Biochemist: The target is a DUF7079 domain-containing protein from Deinococcus: MTSDLARRRVAWEALSELFLDTEPDLEAIARRLGRSGFDVAELDHILRGEVAPVLGGNLLAVAGVWDAFDLEPIEARYRAGRRRPGLLGRLACHLIRDDWARVRAGMEGELR

The starting minibinder is: DDDDERLLRRAARRVADIVRLAVEIVATAIRRSGDPRRIRRALEDAEILVGIALDLLRKALRRLRRRQR

All structures and binding changes here are computed predictions, unconfirmed by measurement. What does the first round's binder mutation, Lys59Arg, do?

Structural biologist: Lys59, on helix 2, grazes target Val62. Predicted binding is essentially unchanged, so the baseline stays, although arginine hydrogen-bonds to the backbone of target Leu60.

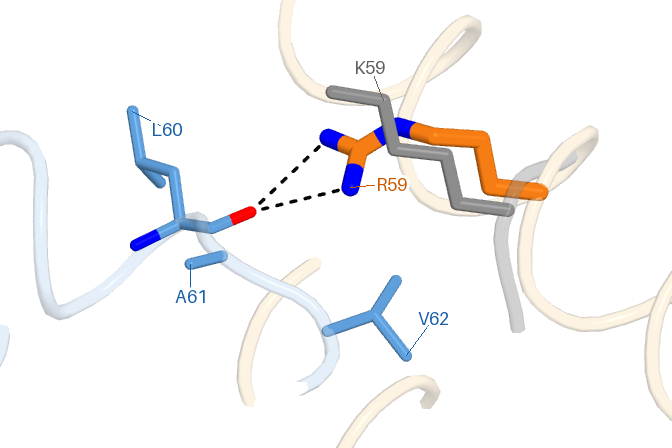
Lys59Arg, with the old side chain gray, the new one orange, and target Leu60, Ala61 and Val62 blue. Each close-up shows one of several predicted models, with close polar atoms joined by dashes; the text counts only contacts that most of the models share.

Biochemist: And Ile18Arg/Leu49Asn/Leu56Val?

Structural biologist: Ile18, on helix 1, rests against target Leu91. On helix 2, Leu49 meets target Leu87 and Leu91, while Leu56 skims target Leu60 and Val62. The variant badly underperforms in silico and is dropped. No reliable bound arrangement emerges, plausibly because polar groups suit this leucine patch poorly.

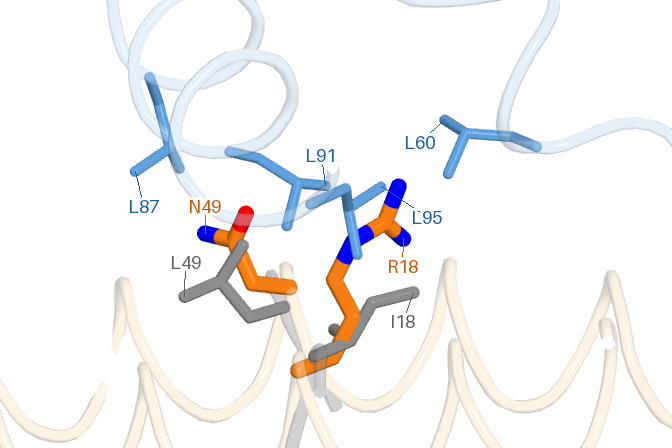
Ile18Arg/Leu49Asn overlaid on the earlier pose, with target Leu60, Leu87, Leu91 and Leu95.

Biochemist: What about Leu21Tyr?

Structural biologist: Binder Leu21, on helix 1, contacts target Leu91 and His94. The mutant is predicted to bind far better and becomes the baseline. Tyrosine keeps both partners and reaches target Arg90, which also gains a salt bridge with binder Asp45. Binder Asp17 trades a backbone hydrogen bond with target His94 for a side-chain one. The ring probably covers more surface and may help position Arg90.

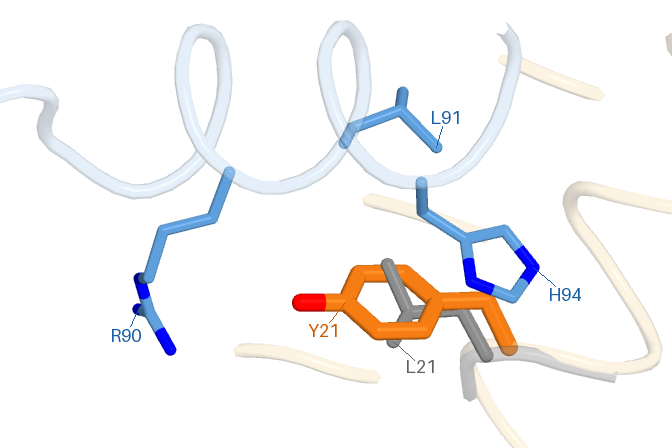
Leu21Tyr with target Arg90, Leu91 and His94.

Biochemist: How does Arg63His fare?

Structural biologist: Arg63, late in helix 2, lightly brushes target Val62 and Ala63. It is a computed tie, so arginine stays. Histidine only grazes Val62, and binder Leu7 loses contact with target Ala63.

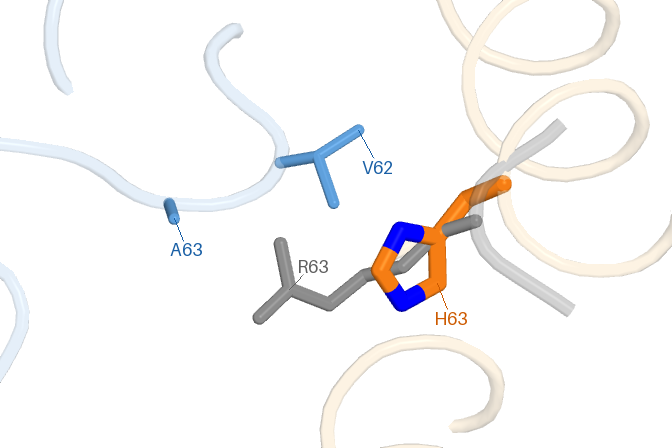
Arg63His beside target Val62 and Ala63.

Biochemist: And Ile48Thr?

Structural biologist: Ile48, on helix 2, leans on target Leu87. The prediction hardly moves, and the baseline holds. Threonine keeps the contact, suggesting that a smaller branched residue suffices.

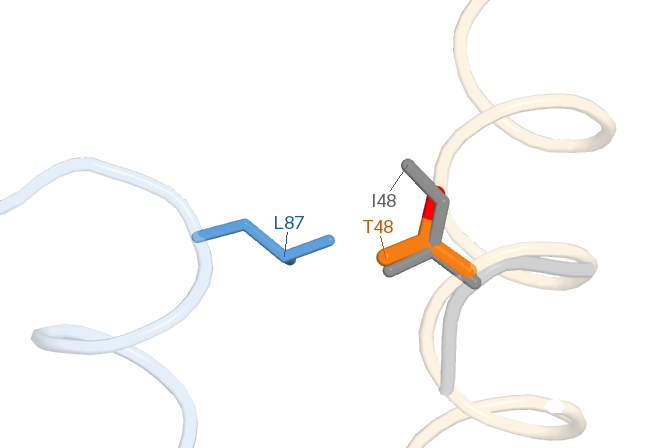
Ile48Thr with target Leu87.

Biochemist: What happens with Glu24Tyr/Asp45Glu/Leu49Gln?

Structural biologist: Glu24, on helix 1, skims target His94. Asp45 contacts target Leu87 and pairs with Arg90, while Leu49 covers target Leu87 and Leu91. Predicted binding is far worse, so none is kept. The complex cannot be modelled confidently. Losing hydrophobic Leu49 is again a suspect, though not isolated.

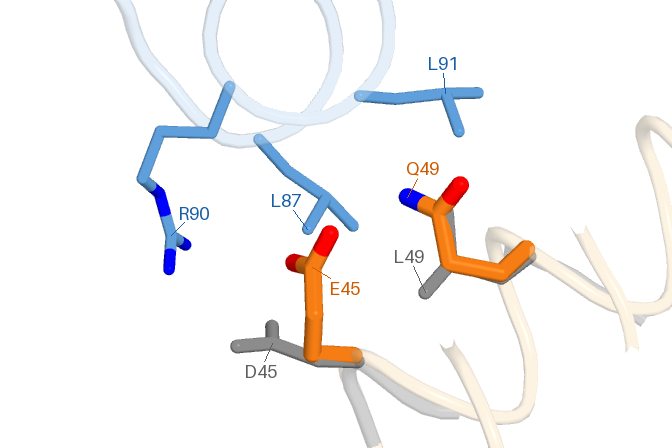
Asp45Glu/Leu49Gln overlaid on the earlier pose, with target Leu87, Arg90 and Leu91.

Biochemist: And Leu7Gln/Ile18Lys/Glu24Gln?

Structural biologist: These helix 1 positions touch target Ala63, Leu91 and, faintly, His94, respectively. The set underperforms heavily in silico and is discarded. Its placement is uncertain, but burying lysine's charge against leucine would probably be costly.

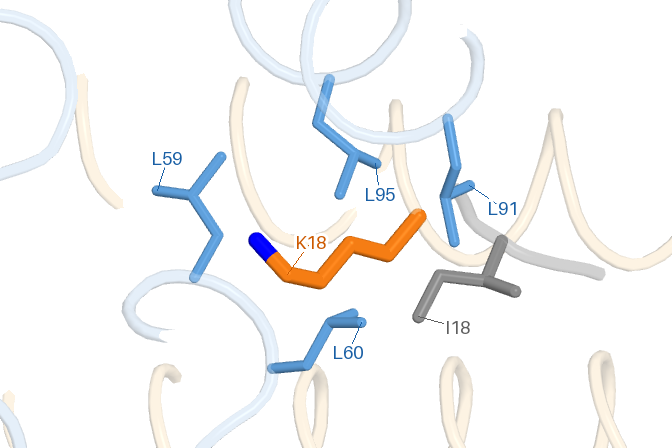
Ile18Lys with target Leu59, Leu60, Leu91 and Leu95.

Biochemist: What of Ala11Pro/Ile18Met/Leu56Arg?

Structural biologist: Ala11, on helix 1, has no stable partner, Ile18 meets target Leu91, and Leu56 brushes target Leu60, Ala61 and Val62. The variant is predicted to bind far worse and is rejected. Methionine adds contact with target Leu60 and arginine hydrogen-bonds to that residue's backbone, but binder Ile52 loses target Leu91. Proline may also distort the helix.

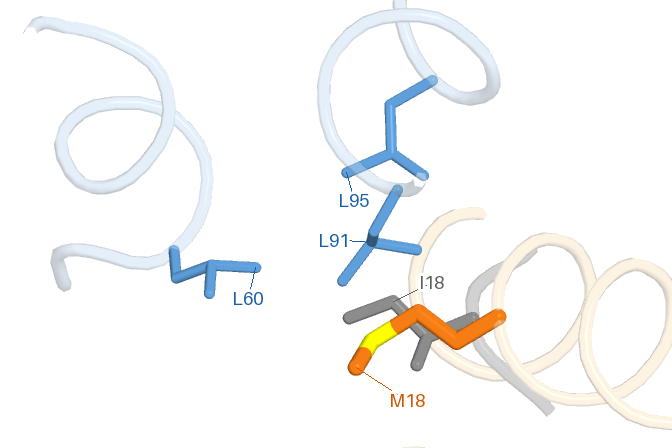
Ile18Met with target Leu60, Leu91 and Leu95.

Biochemist: How about Glu24Asp/Leu49Phe/Leu56Lys?

Structural biologist: Leu49 sits against target Leu87 and Leu91; the other two skim target His94 and the Leu60 to Val62 stretch. This round falls far below the baseline in silico and is dropped. Phenylalanine keeps both leucines, and lysine hydrogen-bonds to the target backbone at Leu60 and Ala61. However, Asp24 makes no lasting contact, binder Arg14 stops resting on target Leu59, and binder Arg20 nears the like-charged target Arg97. Crowding or repulsion might contribute.

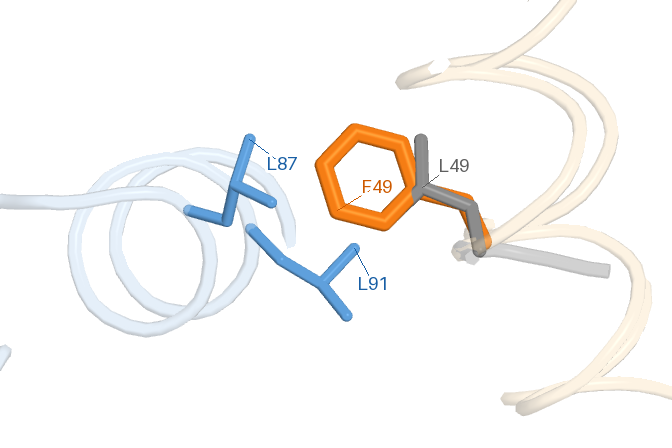
Leu49Phe with target Leu87 and Leu91.

Biochemist: And Leu7Ile/Tyr21Trp/Ile52Glu?

Structural biologist: Leu7 touches target Ala63, Tyr21 covers target Arg90, Leu91 and His94, and Ile52, on helix 2, spans target Leu60 and Leu91. Predicted binding is about level, leaving the baseline in place. Ile7 meets target Val62, tryptophan retains tyrosine's partners, and Glu52 lies against target Leu60 and Leu88. Another aromatic ring seems acceptable, at least in this combination.

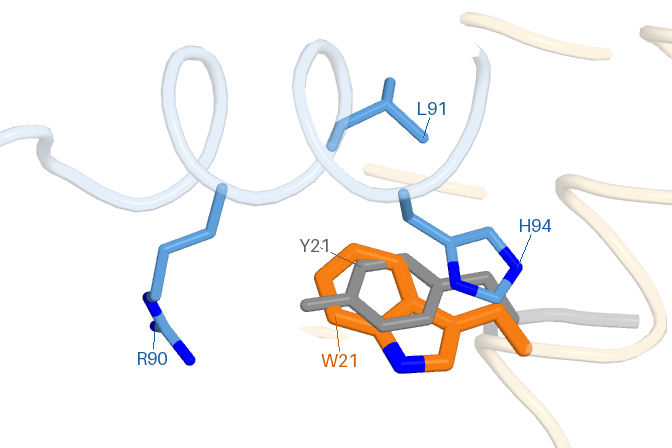
Tyr21Trp with target Arg90, Leu91 and His94.

Biochemist: What does Arg14Trp/Tyr21Thr/Asp45Leu do?

Structural biologist: Arg14, on helix 1, lies across target Leu59 and Leu95, while Tyr21 and Asp45 both engage target Arg90 and its neighbours. The variant is expected to bind far worse and is set aside. It finds no dependable pose, perhaps because the ring and the salt bridge disappear together.

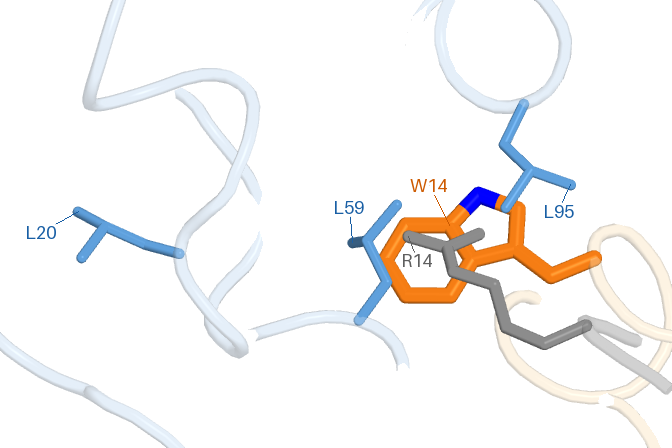
Arg14Trp with target Leu20, Leu59 and Leu95.

Biochemist: And Leu7Ala/Ile18Met/Leu56Phe?

Structural biologist: Leu7 meets target Ala63, Ile18 meets target Leu91, and Leu56 skirts target Leu60 to Val62. The combination underperforms in silico and is not kept. Ala7 loses contact, while methionine adds target Leu60 and phenylalanine settles against Leu60 and Val62. Binder Asp17's hydrogen bond with target His94 reverts to a backbone one, and binder Arg20 approaches target Arg97. The added packing apparently cannot offset the other changes.

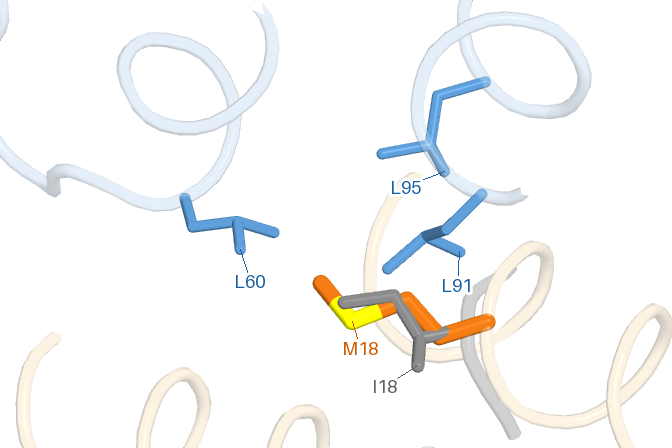
Ile18Met beside target Leu60, Leu91 and Leu95.

Biochemist: What about Arg10Lys/Lys59Arg/Arg63Glu?

Structural biologist: Arg10, on helix 1, forms a salt bridge with target Asp21; the others brush the target around Val62. This variant outperforms the baseline in silico and replaces it. Lys10 keeps the bridge and hydrogen-bonds to target Val62's backbone, Arg59 bonds to target Leu60's backbone, and Glu63 rests on Val62. A closer fit around this loop may explain the gain, though Lys59Arg alone makes little difference in the first round.

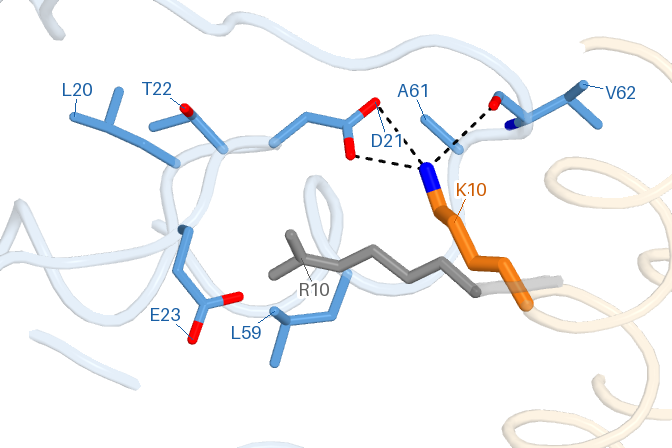
Arg10Lys with target residues including Asp21, Ala61 and Val62.

Biochemist: And Ile18Ala alone?

Structural biologist: Ile18 still sits against target Leu91. Alanine is predicted to bind worse, so isoleucine stays. The methyl group scarcely reaches Leu91, probably leaving a gap.

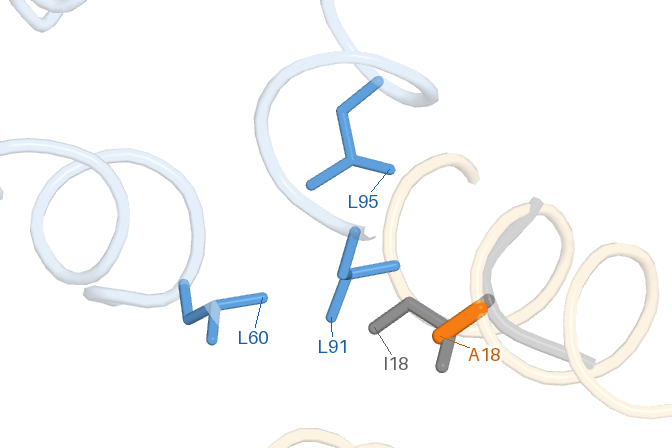
Ile18Ala with target Leu60, Leu91 and Leu95.

Biochemist: How does Val19Leu/Arg40Glu/Ala60Thr fare?

Structural biologist: Val19 on helix 1 and Arg40 on helix 2 lack lasting target contacts, and binder Ala60 grazes target Val62. Predicted binding is better, making this the baseline. The contacts are essentially unchanged and do not explain why.

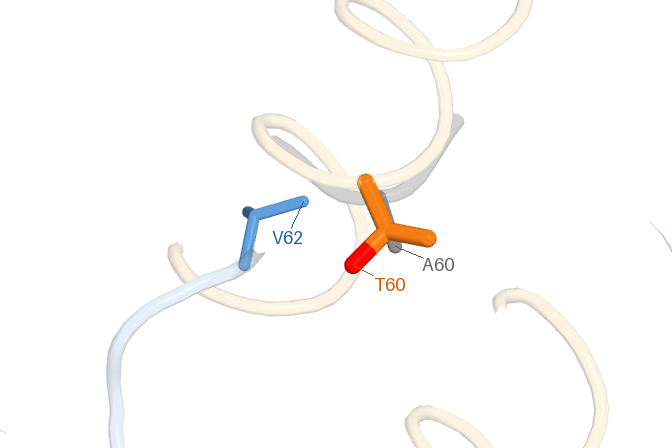
Ala60Thr beside target Val62.

Biochemist: And Glu63Leu?

Structural biologist: Glu63 rests on target Val62. Leucine underperforms in silico, so glutamate remains. Though more hydrophobic, leucine only skims Val62, suggesting a poorer fit.

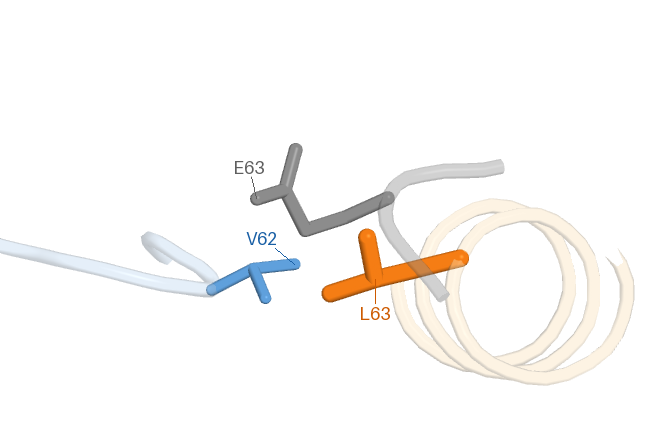
Glu63Leu beside target Val62.

Biochemist: What about Asp1Ser/Ile18Thr/Arg38Ala?

Structural biologist: Neither the terminal Asp1 nor Arg38, on helix 2, steadily touches the target; Ile18 meets target Leu91. The prediction is about even, and the baseline stands. Threonine keeps that contact, perhaps because it branches like isoleucine. Binder Lys10 and Arg14 gain contacts with target Ala61 and Leu59, while binder Asp17 loses a hydrogen bond to target His94 and its salt bridge with Arg97.

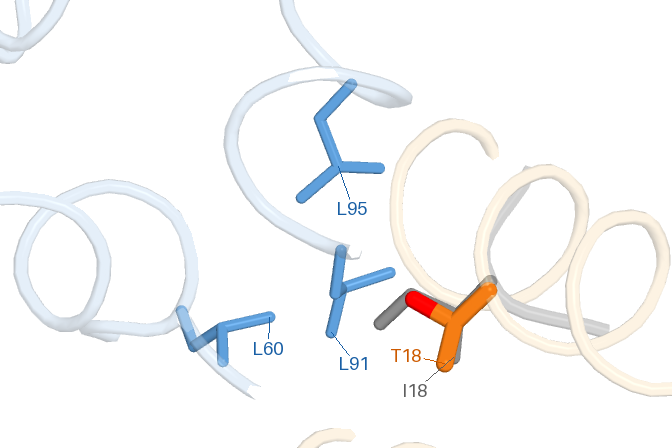
Ile18Thr with target Leu60, Leu91 and Leu95.

Biochemist: Which design comes out best?

Structural biologist: The one carrying Leu21Tyr, Arg10Lys/Lys59Arg/Arg63Glu and Val19Leu/Arg40Glu/Ala60Thr. It has a confidently modelled interface and is predicted to bind far better than the start: DDDDERLLRKAARRVADILRYAVEIVATAIRRSGDPRRIERALEDAEILVGIALDLLRRTLRELRRRQR

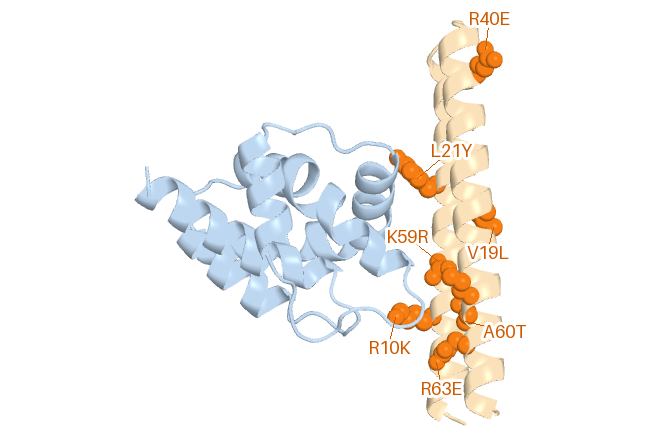
The final complex, with the target pale blue, the binder pale orange and side chains that differ from the start as orange spheres.

Biochemist: So what does this target want from a binder?

Structural biologist: The predictions favor an aromatic ring at binder position 21, against target Arg90, Leu91 and His94, and branched hydrophobic residues at binder positions 18 and 49 on the leucine patch. Positions 48 and 52 appear more tolerant of polarity. Around that core, they favor binder Lys10, Asp17 and Asp45 pairing with target Asp21, Arg97 and Arg90, respectively. Binder Arg14 and Arg59 hydrogen-bond to the target backbone, and Glu63 lies against target Val62.

They disfavor alanine at binder position 18 and leucine at 63. Positive charge or methionine at 18, polar residues at 49 and proline within helix 1 also look risky, although that evidence comes only from combined mutations.